An arginine projects from a helix of the target, a HicA family toxin of a type II toxin-antitoxin system, into a site that also holds lysines, several histidines and an exposed stretch of strand backbone. All structures and binding effects described here are computed, and none has been measured.

Target sequence: MPKLPRANALKHIAAFNRAGLVENHIEGSHHILVKSGSQIHLSIPVHSGKDLGIGLLRRLIEKAGMTHEEYCMYFSKKR

Starting design, a 94-residue minibinder: HITEDEFMEQFEDRMSYIMEDYYSVMVALNAKPKLSKKEKLKIKKGLAEIRKKIIKNSKFLAKHRRFKWAKTFKKHINTAVGLYKKYTRLLKAQ

Co-folded model of the target and the binder:
Amino acid sequence: MPKLPRANALKHIAAFNRAGLVENHIEGSHHILVKSGSQIHLSIPVHSGKDLGIGLLRRLIEKAGMTHEEYCMYFSKKR
Amino acid sequence: HITEDEFMEQFEDRMSYIMEDYYSVMVALNAKPKLSKKEKLKIKKGLAEIRKKIIKNSKFLAKHRRFKWAKTFKKHINTAVGLYKKYTRLLKAQ
């Protein structure tokens, strides 16, 4: 199982965007991402100066229907 | 027996679940111009479950006030309480 990257929430949100989840709205510090045509929705906390927790990241990746390998491909620059 | 890092991970995960639940409430409230009695009852039950999570997380915070992120967690709990009041009011207005 590939190691999940340690990064701030905004970098992870960009990876989820590449995977087809778009920001629906922001509620407090939580960015709500949704996938068009599905009931999939994620709440991603953004805290300045802090990397997103790995446990929460695993849950969000799995809820989005991805393997960890697929997520790492989206997290890395695609071309 | 938890560390600061474990506290922060639990805090983030607990609040993420609550915010995901509120998204489901928002979608249900906006699904139709008029909701049936059964649909309103389902939303009311969902809000009651969120309230239970808020209480549970307030107790978790109270046990761990010593942590650096405890004040931030308190702010997030206060936000969740505000959302409970908001969606309760919106449901009543339906």
């Amino acid at each position: 199982m590939p190691k999940l990257p340690r990064a701030n929430a905004l970098k992870h949100i960009a990876a989820f965007n590449r995977a087809g989840l778009v920001e629906n709205h922001i509620e407090g510090s939580h960015h709500i991402l949704v996938k068009s045509g599905s009931q999939i929705h994620l709440s991603i906390p953004v805290h300045s100066g802090k990397d997103l927790g790995i446990g929460l990241l695993r849950r969000l990746i799995e809820k989005a229907g991805m393997t960890h390998e697929e997520y790492c491909m989206y997290f890395s620059k695609k071309r | 027996h938890i560390t600061e890092d474990e506290f922060m991970e639990q805090f983030e995960d607990r609040m993420s679940y609550i915010m995901e639940d509120y998204y489901s409430v928002m979608v249900a409230l906006n699904a139709k111009p008029k909701l049936s009695k059964k649909e309103k009852l389902k939303i009311k039950k969902g809000l009651a479950e969120i309230r239970k999570k808020i209480i549970k997380n307030s107790k978790f915070l109270a046990k761990h006030r010593r942590f650096k992120w405890a004040k931030t967690f308190k702010k997030h709990i206060n936000t969740a309480v505000g959302l409970y009041k908001k969606y309760t009011r919106l449901l009543k207005a339906q």

The binder lays its first helix across the site. Its Asp13, Ser16, Tyr17 and Glu20 gather around that arginine, the target's Arg59, while its third helix brings His76 to the target's Ser29 and His47. The starting design serves as the current lead until a variant outranks it.

## Step 1: positions 12, 16 and 17

Glu12Tyr, Ser16Tyr and Tyr17Leu together rank far worse. In the current lead, Glu12 hydrogen-bonds to the backbone of target Gly53, Ser16 bonds to target Arg59 and the Ser43 backbone, and Tyr17 rests against Arg59. The variant cannot be placed reliably. The new rings may crowd the interface, but no edit can be blamed individually.

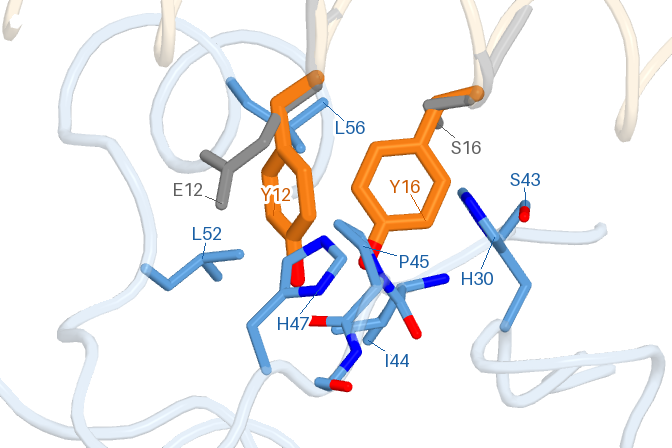
Ser16Tyr and Glu12Tyr laid onto the earlier pose near target Ser43, Pro45 and Leu56, with old side chains gray, new ones orange and target residues blue. Here and below, any dashes link polar atoms that lie close in one sampled model; the description keeps to bonds found in a majority of the models.

## Step 2: position 17

Tyr17Gln is predicted to be beneficial. Glutamine lies against target Arg59 as tyrosine did, and the binder's Asp13 gains packing with target Leu56 and Arg59. A slimmer, flexible polar side chain may let its neighbours settle around the arginine. This variant becomes the current lead.

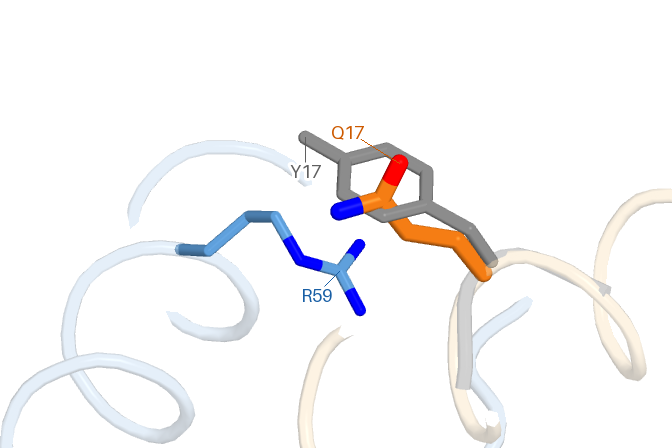
Tyr17Gln beside target Arg59.

## Step 3: positions 12, 16 and 23

With Glu12Phe, Ser16Asn and Tyr23Gln, predicted affinity decreases sharply. In the current lead, Glu12 forms a salt bridge with target Lys50, Ser16 links target Ser43 and Arg59, and Tyr23 covers target Ile32, Val34 and His41. No dependable pose emerges for the variant. The lost charge, extra bulk at 16 and missing ring at 23 could each contribute.

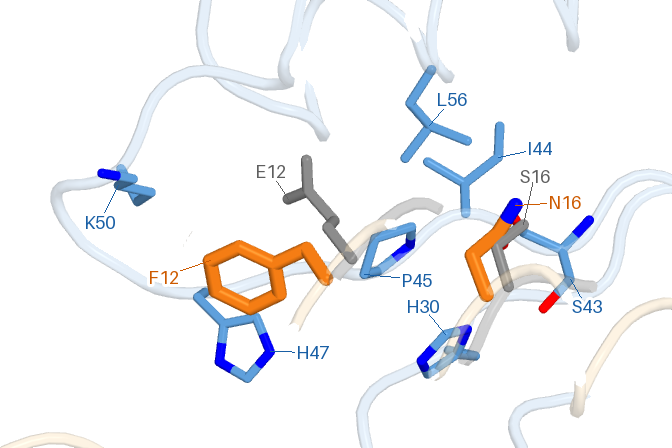
Ser16Asn and Glu12Phe near target Ser43, Pro45, Lys50 and Leu56.

## Step 4: position 20

Glu20Met is predicted to be strongly deleterious. The glutamate forms salt bridges with target Arg59 and Lys63, hydrogen-bonds to the Ser43 backbone and lies along His41 and Leu42. With methionine, the binder's placement becomes uncertain. Methionine has comparable reach but no charge, suggesting that filling this space is not enough.

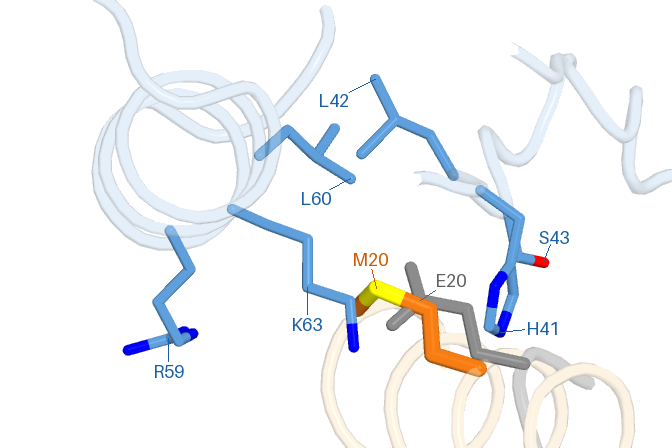
Glu20Met among target Ser43, Arg59 and Lys63.

## Step 5: positions 15, 23 and 76

Met15His, Tyr23His and His76Leu make predicted binding much weaker. His15 sits more firmly against target His30 than methionine did, but His23 keeps only target His41, losing the hydrophobic Ile32 and Val34. Leu76 merely grazes target Ser29, whereas histidine hydrogen-bonded to Ser29, His30 and His47. These losses plausibly outweigh the gain, though their shares cannot be separated.

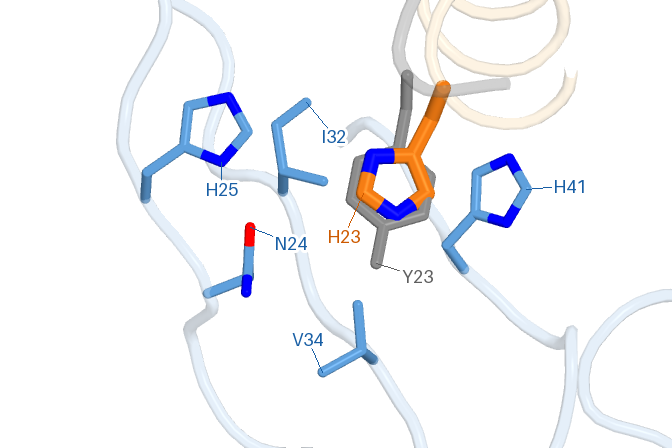
Tyr23His facing target Ile32, Val34 and His41.

## Step 6: position 83

Leu83Ile is predicted to be neutral. Either isomer leans on target Glu27, so branching seems to matter little here. Elsewhere, the binder's Glu9 gains a hydrogen bond to the target's Leu56 backbone, while its Glu12, Ser16 and His76 lose some contact. The current lead keeps leucine.

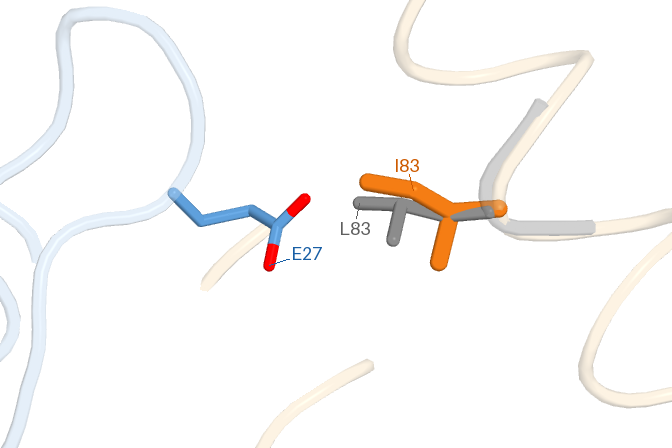
Leu83Ile next to target Glu27.

## Step 7: position 20

Glu20Thr ranks far worse. The complex is no longer modelled with confidence, so threonine's contacts are unknown. Short and uncharged, it probably cannot replace glutamate's links to target Arg59 and Lys63, and its branching is also less favorable in a helix.

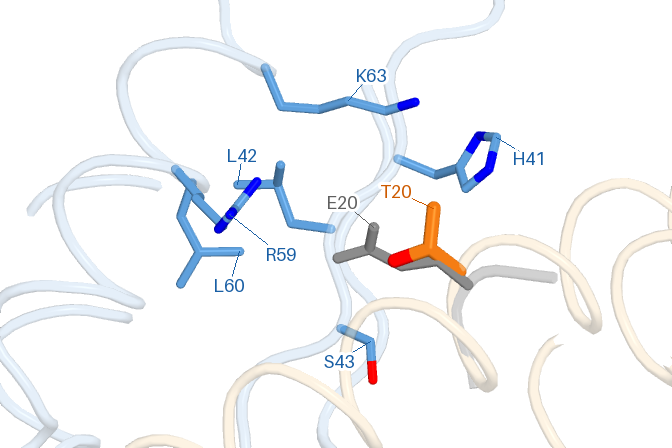
Glu20Thr with target His41, Ser43, Arg59 and Lys63.

## Step 8: position 20

After Glu20Gln, predicted affinity decreases steeply. Glutamine nearly matches glutamate in shape and can still hydrogen-bond, yet no reliable arrangement results. This close comparison points to the negative charge, paired with target Arg59 and Lys63, as a key feature of the position.

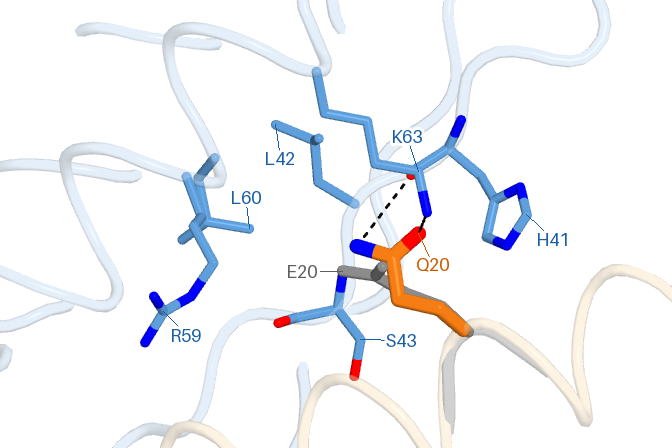
Glu20Gln near target Ser43, Arg59 and Lys63.

## Step 9: position 83

Leu83Pro leaves the ranking about the same. Proline gives up the contact with target Glu27 and finds no lasting replacement, and the shifts elsewhere repeat those seen with isoleucine. Tolerance of a residue that usually disturbs helices suggests that this position contributes little to the interface. Leucine stays.

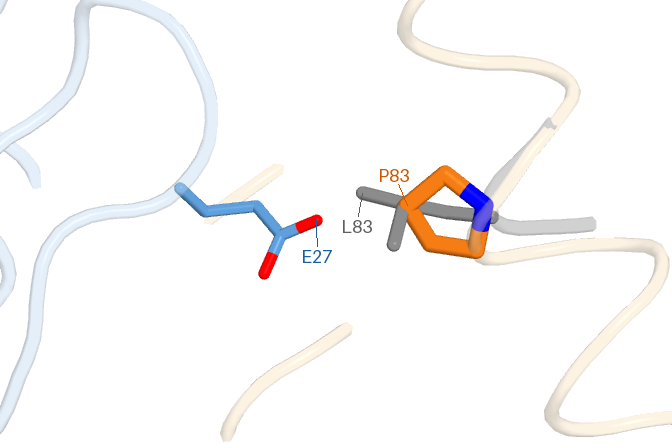
Leu83Pro and target Glu27.

## Step 10: position 20

Predicted binding is far weaker with Glu20Asp. The charge is preserved, but the binder has no trustworthy pose. Aspartate is a methylene shorter, so the likely lesson is that the carboxylate must also extend far enough to meet target Arg59, Lys63 and the Ser43 backbone together.

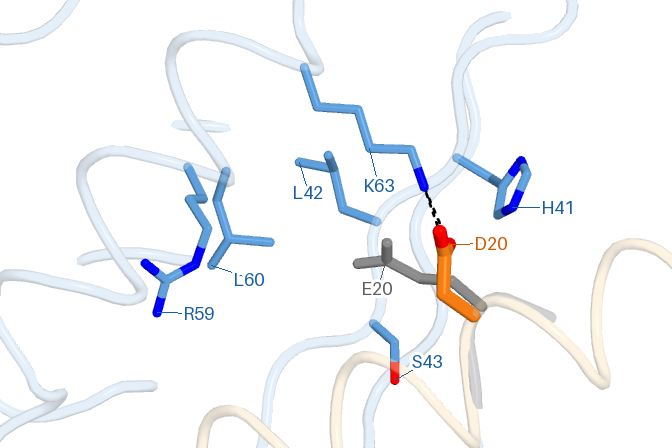
Glu20Asp alongside target Leu42, Ser43, Arg59 and Lys63.

## Step 11: positions 16, 17 and 20

The combination of Ser16Leu, Gln17Phe and Glu20Lys is predicted to be highly deleterious. Each replaced residue touches target Arg59 in the current lead, and the variant's contacts cannot be assigned. Leucine removes a hydrogen-bonding hydroxyl, phenylalanine adds bulk, and lysine would face the like charges of target Arg59 and Lys63. Given the single edits at 20, losing glutamate could suffice.

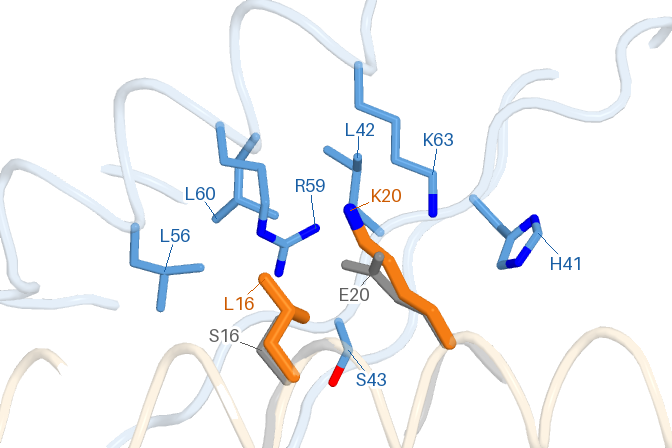
Glu20Lys and Ser16Leu laid onto the earlier pose near target Ser43, Leu56, Arg59 and Lys63.

## Step 12: position 20

Glu20His ranks far below the current lead. The binder's placement is again unresolved. A mostly neutral ring presumably cannot reproduce the salt bridges to target Arg59 and Lys63, consistent with a need for both charge and reach. The current lead still carries only Tyr17Gln.

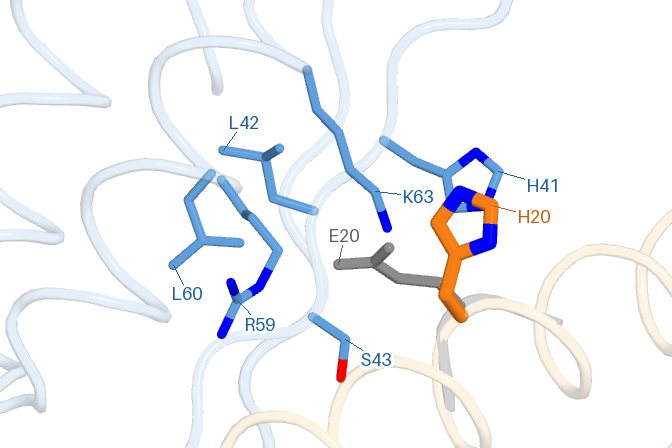
Glu20His amid target His41, Ser43, Arg59 and Lys63.

## Step 13: position 76

With His76Asp, predicted affinity increases greatly. Aspartate retains hydrogen bonds to target Ser29 and His47, while giving up histidine's bond to His30 and its packing against His47. A compact carboxylate may be a better acceptor for these loop residues, and its charge should suit the basic surface.

Elsewhere, binder Glu9 gains a hydrogen bond to the target's Leu56 backbone, and binder Trp69 reaches target Gly49. Binder Glu12 gains packing with target Lys50 but loses its bond to Gly53. The edit joins Tyr17Gln in the current lead.

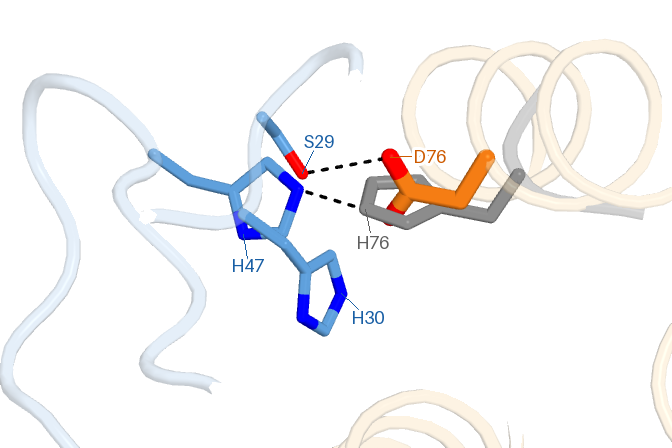
His76Asp with target Ser29, His30 and His47.

## Step 14: position 76

Asp76Ser is predicted to be deleterious. Serine only brushes target Ser29, and the hydrogen bonds to Ser29 and His47 disappear. The binder's Trp69 and Thr72 also lose touch with target Gly49 and His47, respectively. Being small and polar thus seems insufficient without aspartate's charge or reach. Asp76 is retained.

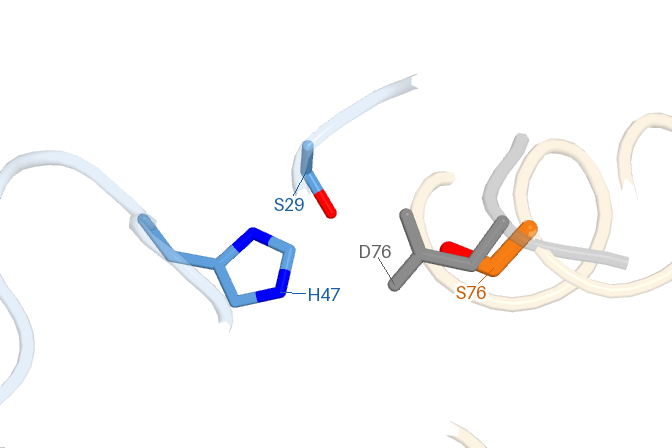
Asp76Ser near target Ser29 and His47.

## Step 15: positions 8, 9 and 12

Met8Asp, Glu9Asp and Glu12Asp together give stronger predicted binding. Their own contacts change little: Asp8 still meets target Lys50, and Asp9 still hydrogen-bonds to the backbone of target Gly55 and Leu56. Asp12 keeps target Pro45 and the Lys50 salt bridge, but loses its packing against Lys50 and its bond to His47.

Nearby, binder Asp5 gains a salt bridge with target Arg6, while binder Ser16 and Phe73 settle against target Ser43 and Lys50, respectively. Added negative charge and shorter side chains may allow a closer fit, though the credit belongs to the set. All three edits enter the current lead.

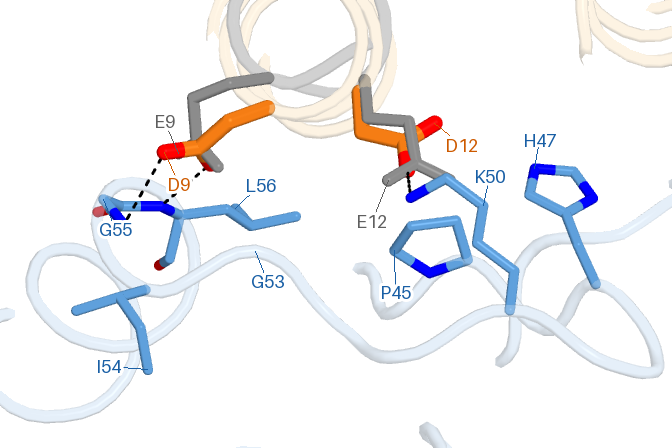
Glu9Asp and Glu12Asp by target Pro45, Lys50, Gly55 and Leu56.

## Step 16: position 19

Met19Leu leaves predicted affinity essentially unchanged. Leucine rests on target His30 just as methionine does, suggesting that either hydrophobic side chain serves. Target His47 gains a hydrogen bond with binder Asp12 and loses the one with binder Asp76, shifts that may offset each other. Methionine stays.

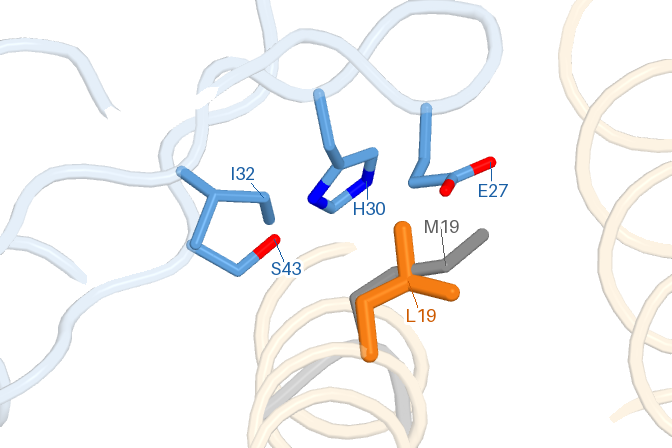
Met19Leu near target His30 and Ile32.

## The resulting design

The best design overall comes from step 15 and carries Met8Asp, Glu9Asp, Glu12Asp, Tyr17Gln and His76Asp. It ranks far better than the start, and its interface is predicted with confidence.

Final sequence: HITEDEFDDQFDDRMSQIMEDYYSVMVALNAKPKLSKKEKLKIKKGLAEIRKKIIKNSKFLAKHRRFKWAKTFKKDINTAVGLYKKYTRLLKAQ

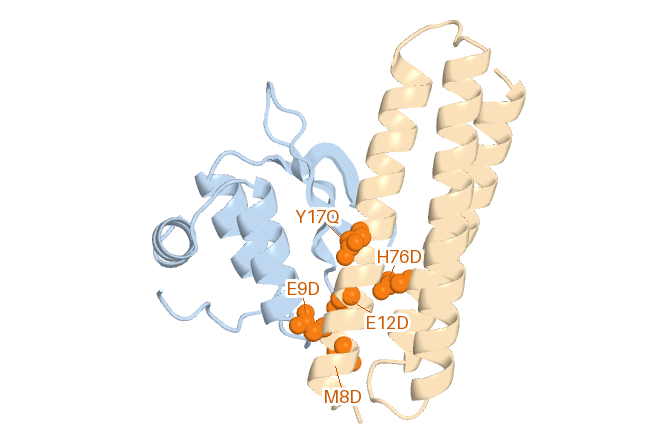
The whole final complex, with the target pale blue, the binder pale orange and side chains that differ from the start as orange spheres.

## What this target wants

The predictions favor an acidic helix face laid against the target's basic side chains and exposed backbone. The clearest preference is glutamate at binder position 20, with the charge and length to join target Arg59, Lys63 and Ser43. At binder position 76, aspartate is favored over histidine or serine for engaging target Ser29 and His47. Glutamine outranks tyrosine at 17, and aspartates at 8, 9 and 12 are favored as a group near target Lys50 and the start of the adjoining helix.

The best design also keeps the small Ser16 between target Ser43 and Arg59, and the aromatic Tyr23 over target Ile32 and Val34, although neither is tested alone. Binder position 19 accepts methionine or leucine, and 83 is permissive.

The predictions argue most firmly against replacing binder Glu20, even with glutamine or aspartate. On the less direct evidence of combined edits, they also discourage aromatic rings at 12, larger side chains at 16, smaller polar ones at 23 and leucine at 76.